User: The target is a winged helix-turn-helix domain-containing protein from Eubacteriales.

Target sequence: MIMDIERRCVTIRGQIIELTQKEYMILELLMTHQDKVFTKANLYESIWEDRYLGDDNVIKAHMSHLRNKLKKANPKTQYIETVWGLGYRLYKNRS

Starting binder: SRELREFRRLIRRLARELGLSESALREYDRLIDQGQPNAVLRSLARNGGLDYIGYQDAMDAFADGEVSEREAVRLVKQVRKEHARALAAYFASQ

Co-folded model of the target and the binder:
Amino acid sequence: MIMDIERRCVTIRGQIIELTQKEYMILELLMTHQDKVFTKANLYESIWEDRYLGDDNVIKAHMSHLRNKLKKANPKTQYIETVWGLGYRLYKNRS
Amino acid sequence: SRELREFRRLIRRLARELGLSESALREYDRLIDQGQPNAVLRSLARNGGLDYIGYQDAMDAFADGEVSEREAVRLVKQVRKEHARALAAYFASQ
């Protein structure tokens, strides 16, 4: 997975993945802070620039759409890890 | 938290549907209580003989509200069946 921050686009296996603005911003945040677990509040407040009031439906919906687009591009790789009870992070590849 | 309660309920149901022991359920409860719910994911996949990628897809769909608890259980059971069926087909063709 290759992110072009200047063009604000993501390529997987040679295909440009069409992301909405919010989907791109979520992925960019995870990719630029790969060791951080982002809570739903962290993501919401960073991206929507507003107070998170505990309604997780917006974050869940965007995460679902983002994951589905990534899965369609590469069914054999996990990109985003759910850290249950805490939040999300980029899935680490360790060699 | 509400997410951890939903996670625990799904894990218990999966463990029972996959025929795992009561000691496995106690271990999973202990790991969740210790703040290690993601360790349960790895252990359950190992003990249940699951294809890890398909299993993670089902768990992620549940986390994202895309599928219900019942649907997640059905998808995870399919992942085990599809893996076993593929292996059986391969060996039958040798």

All structures and outcomes here are computed predictions, untested by experiment.

What do the binder mutations P37L and D57A do?

Reply: Pro37, in helix 3, rests against target Trp84, while Asp57, in helix 4, forms a salt bridge with target Lys71 and a hydrogen bond with Gln78. The pair is expected to hurt badly. Leu37 still meets Trp84, but Ala57 loses both bonds, and binder Asn38 lets go of the target's Thr82 backbone. These polar losses may be responsible.

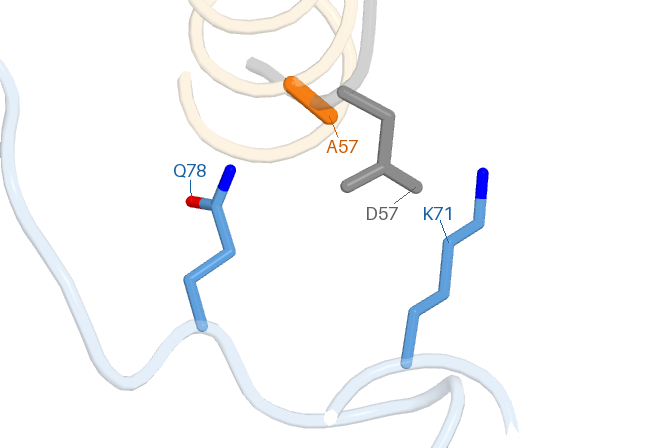
D57A beside target Lys71 and Gln78, with the old side chain gray, the new one orange and target residues blue. In every panel, a dashed line is a polar contact in that particular model; a bond that most other predictions lack is treated as absent in the text.

User: What about D60Q, A63V and E66R?

Reply: In helix 4, Asp60 bonds with target Arg67 and Thr82, and Ala63 touches target Trp84. Loop residue Glu66 grazes target Ser64 and Asn68. This variant is expected to hurt greatly. It has no reliable placement on the target; crowding by valine is one possible cause.

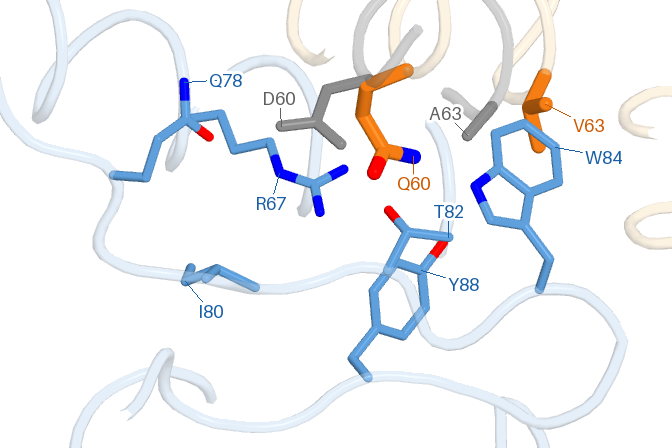
D60Q and A63V, overlaid on the earlier pose, near target Arg67, Thr82 and Trp84.

User: And Q56E with D60N?

Reply: Gln56, in helix 4, lies against target Gln78, and Asp60 pairs with target Arg67. Together the mutations are expected to help, and this becomes the working design. Glu56 adds packing and a hydrogen bond to target Tyr91. Asn60 gives up the salt bridge but still touches Arg67 and bonds to target Thr82, suggesting its charge is dispensable.

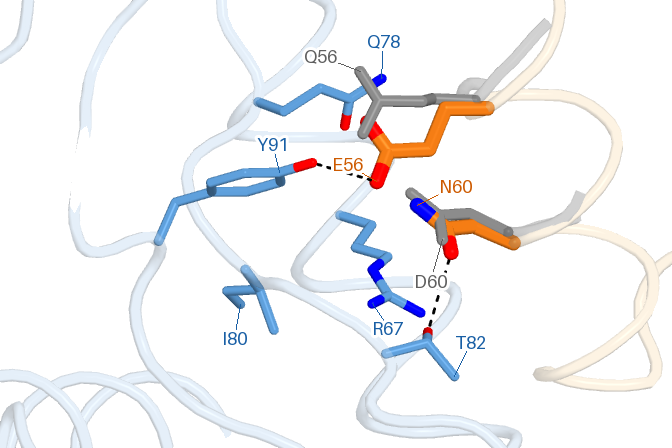
Q56E and D60N with target Arg67, Gln78, Thr82 and Tyr91.

User: How do A45Q, E56Q and E66V compare with that?

Reply: Ala45, in helix 3, has no lasting target contact; Glu56 and Glu66 hydrogen-bond to target Tyr91 and Ser64, respectively. Expect this set to hurt considerably. Both bonds vanish, as do binder Asn60's bond to target Thr82 and binder Met59's contact with target Trp84. The losses probably add up.

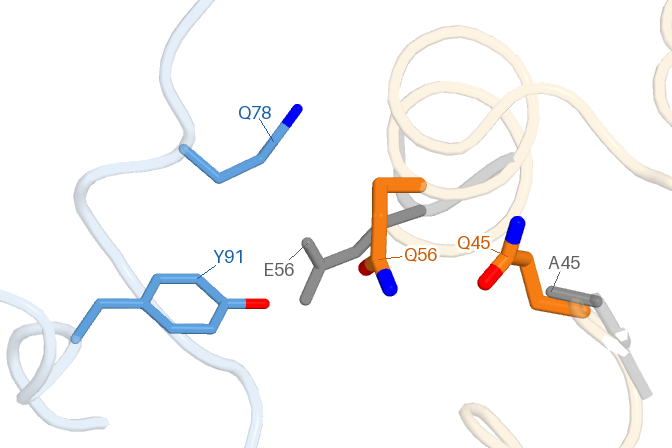
E56Q and A45Q, with target Gln78 and Tyr91.

User: What happens with N38S and D64Q?

Reply: Asn38, in helix 3, bonds to the target backbone at Thr82 and Trp84. Asp64, in helix 4, sits against target Met63 and Ser64, pairs with Arg67 and bonds to Tyr88. Changing both is expected to hurt severely, leaving no dependable pose. Serine may be too short to reach, and glutamine lacks the charge that complements arginine.

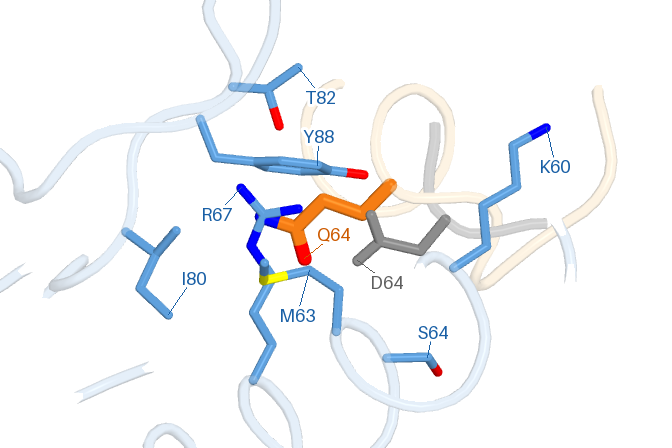
D64Q, overlaid on the earlier pose, among target Met63, Ser64, Arg67 and Tyr88.

User: And E56Q, D64E and E66V?

Reply: The old residues bond to target Tyr91, to Arg67 and Tyr88, and to Ser64, respectively. The variant is expected to hurt. Gln56 keeps its bond this time, and Glu64 keeps the salt bridge, but the Tyr88 and Ser64 hydrogen bonds go. The longer acid may fit less neatly, though its effect is not isolated.

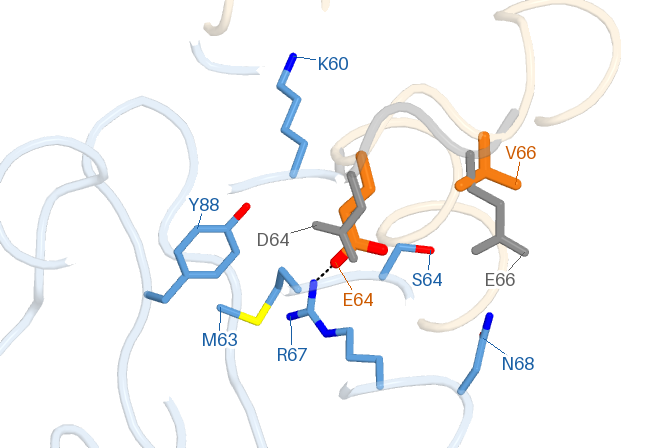
D64E and E66V near target Ser64, Arg67 and Tyr88.

User: What about D57T with F62I?

Reply: Asp57 bonds to target Lys71 and Gln78, and Phe62, also in helix 4, leans on target Trp84. These mutations are expected to hurt a great deal. No trustworthy complex emerges, perhaps because a charge pair and an aromatic contact are removed together.

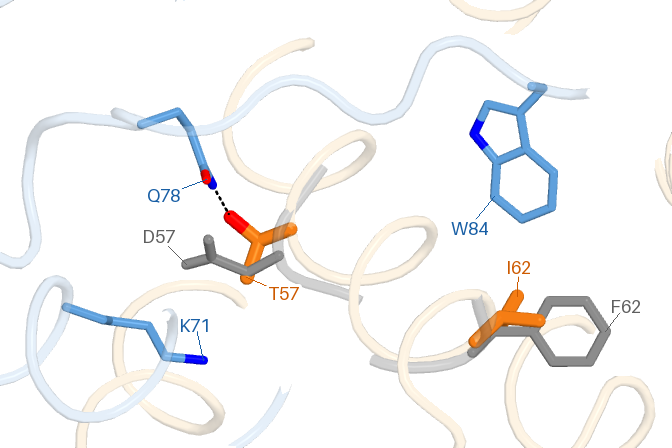
D57T and F62I with target Lys71, Gln78 and Trp84.

User: How do F7W, M59F and N60W fare?

Reply: Phe7, in helix 1, and Met59, in helix 4, both contact target Trp84, while Asn60 meets target Arg67 and Thr82. The combination is expected to hurt badly, and its position on the target is uncertain. Three larger side chains may overfill this face.

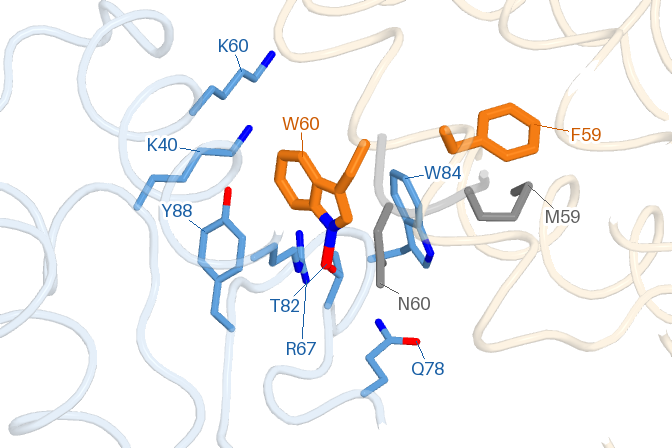
N60W and M59F near target Arg67, Thr82 and Trp84.

User: And D57H, M59W and A63V?

Reply: Asp57 pairs with target Lys71, and Met59 and Ala63 sit against target Trp84. Expect these to hurt greatly. Without a convincing pose, I can only infer that lost charge or added bulk around Trp84 is to blame.

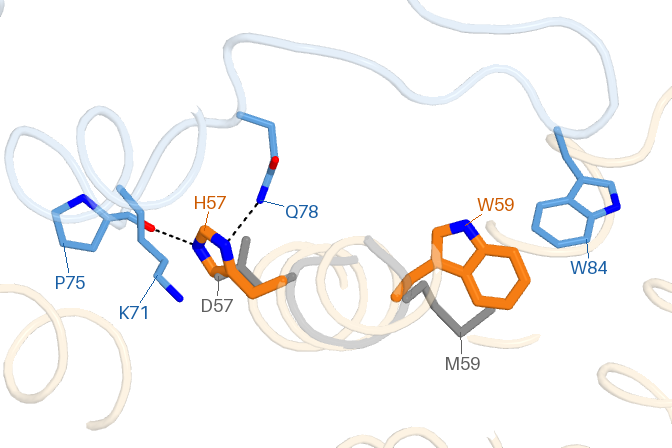
D57H and M59W beside target Lys71, Gln78 and Trp84.

User: What do E56Y, D64W and E66S do?

Reply: They replace acids that engage target Tyr91, Arg67 and Ser64, respectively. That is expected to hurt heavily. The binder finds no clear placement, plausibly because it sheds negative charge facing a basic surface and puts a large ring where a small aspartate fits.

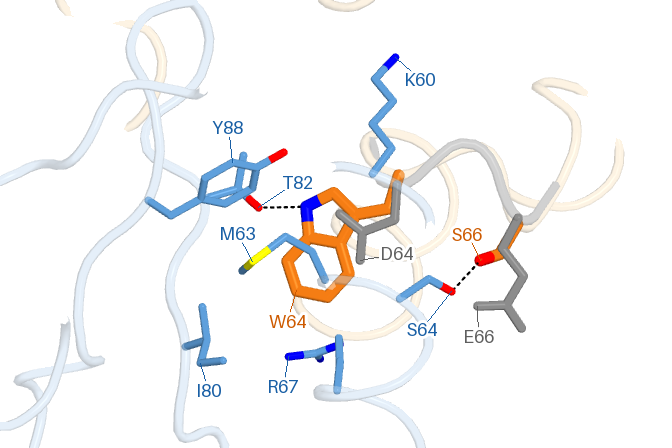
D64W and E66S near target Met63, Ser64, Arg67 and Tyr88.

User: What about L41V, I53V and E66V?

Reply: Leu41, in helix 3, contacts target Trp84. Ile53, in helix 4, touches target Lys76 and makes a backbone hydrogen bond with Gln78, while Glu66 bonds to target Ser64. Little change is expected, so the working design stays. Val41 still reaches Trp84, whereas Val53 and Val66 only skim the target, suggesting those two positions contribute little.

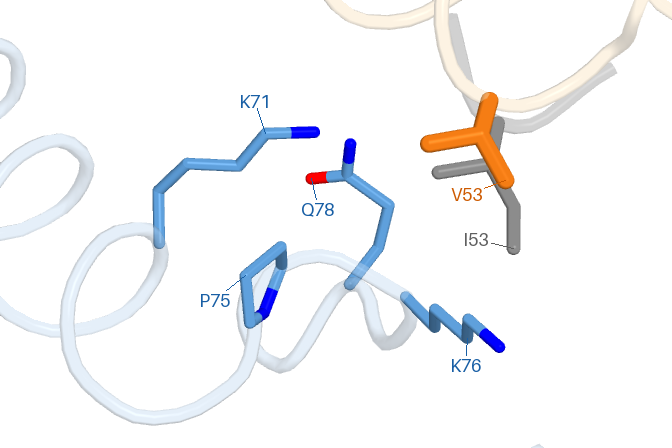
I53V with target Lys71, Pro75, Lys76 and Gln78.

User: And F7G with G65Y?

Reply: Phe7 lies against target Trp84, and loop residue Gly65 brushes target Lys60. This pair is expected to hurt substantially, with no credible docking. Glycine at 7 removes an aromatic contact, and tyrosine may strain a loop suited to glycine; either could matter.

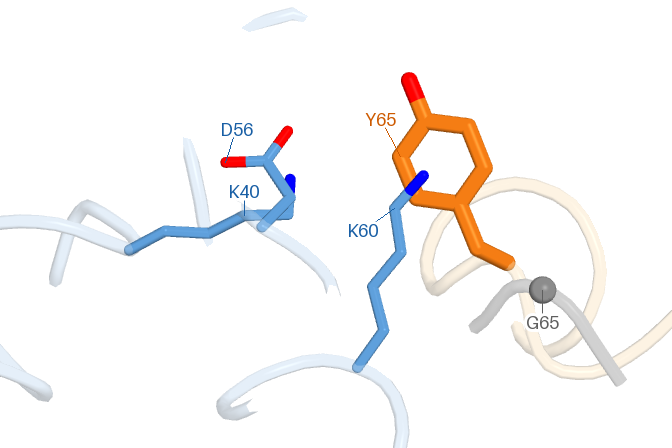
G65Y, overlaid on the earlier pose, near target Lys40, Asp56 and Lys60.

User: How about Y52A, E66V and A92L?

Reply: Tyr52, in helix 4, grazes target Tyr91, Glu66 bonds to target Ser64, and Ala92, in helix 5, has no stable target contact. The set is expected to hurt. Those two contacts fade, and binder Asp64 loses packing against target Arg67, although binder Arg2 gains a salt bridge to target Asp56. Since E66V also appears in a neutral variant, the other mutations seem likelier causes.

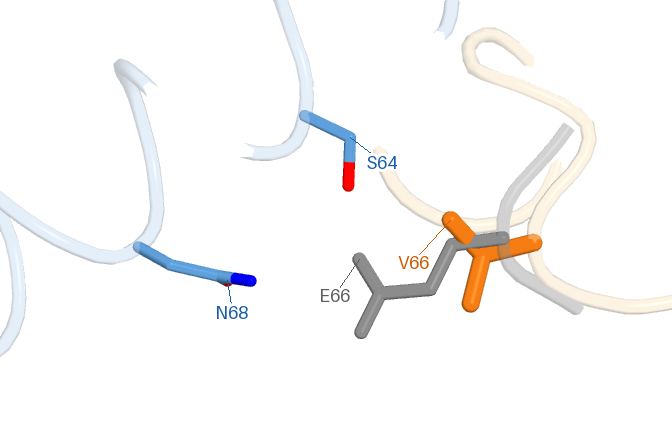
E66V beside target Ser64 and Asn68.

User: What happens with S23D, A61Q and R85A?

Reply: These sit in helices 2, 4 and 5, none in steady contact with the target. They are expected to help, and all three join the working design. Gln61 just reaches target Lys71, and binder Asp57 loses its bond to target Gln78, so contacts do not explain the gain. A more negative binder might suit this basic site.

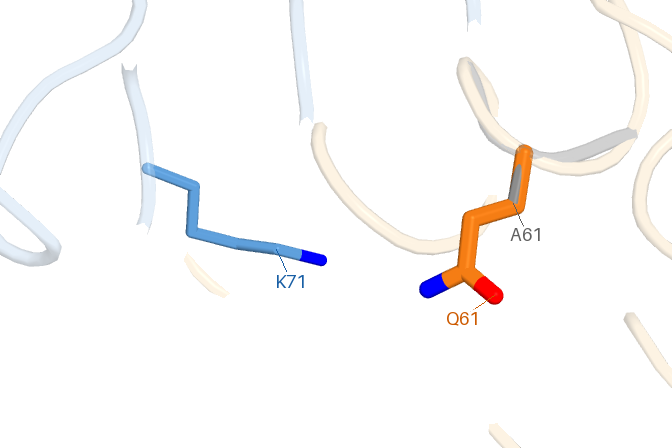
A61Q beside target Lys71.

User: And R12H with S93N?

Reply: Neither Arg12, in helix 1, nor Ser93, in helix 5, holds a target contact. The expected effect is neutral, and neither mutation is kept. The replacements also stay clear of the target, which likely explains it.

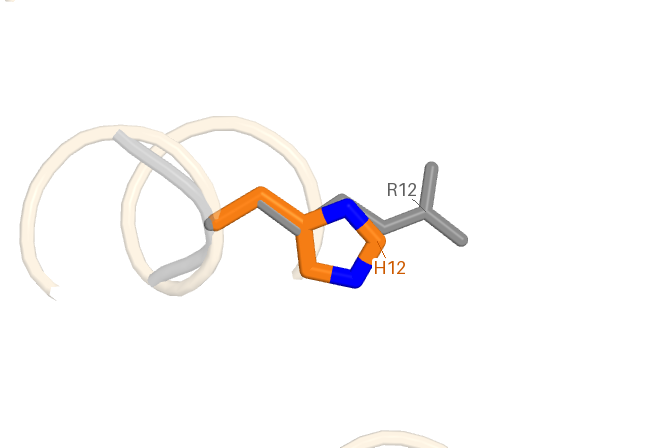
R12H, with no target residue near enough to show.

User: What about E3I and A63G?

Reply: Glu3, in helix 1, pairs with target Lys40 and bonds to the Gly85 backbone, while Ala63 touches target Trp84. Replacing them is expected to hurt sharply. No reliable pose results, possibly because isoleucine cannot make those polar bonds and glycine removes packing while loosening the helix.

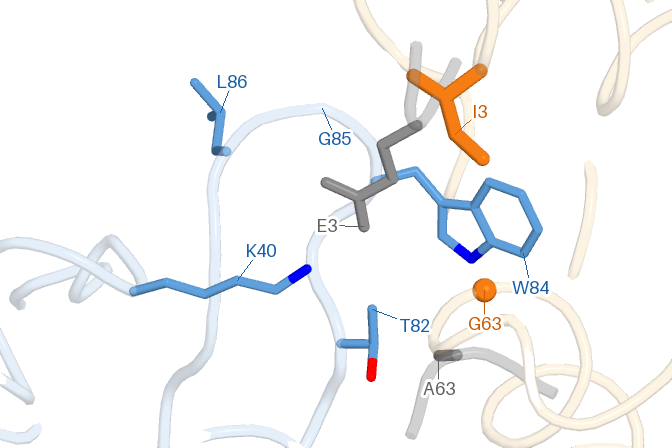
E3I and A63G near target Lys40, Trp84 and Gly85.

User: Which design comes out best, and what does this target want?

Reply: The best carries S23D, Q56E, D60N, A61Q and R85A, which together are expected to help greatly relative to the start.

Final binder: SRELREFRRLIRRLARELGLSEDALREYDRLIDQGQPNAVLRSLARNGGLDYIGYEDAMNQFADGEVSEREAVRLVKQVRKEHAAALAAYFASQ

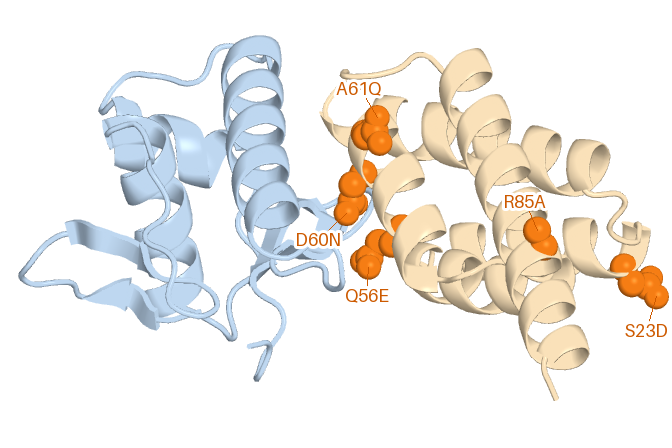
The final complex, with the target pale blue, the binder pale orange and side chains changed from the start as orange spheres.

The predictions favor a hydrophobic cradle for target Trp84, built from binder Phe7, Pro37, Leu41, Met59, Phe62 and a small Ala63, with binder Asn38 bonding to the adjacent target backbone. Around it, they favor acids at binder positions 3, 57 and 64, facing target Lys40, Lys71 and Arg67. Glutamate at 56, reaching target Tyr91, does well alongside asparagine at 60, bonding to target Thr82. Binder positions 41, 53 and 66 tolerate valine together.

They argue against enlarging or stripping the cradle's side chains, or removing those three acids. Because every variant combines mutations, these preferences for individual positions remain inferences.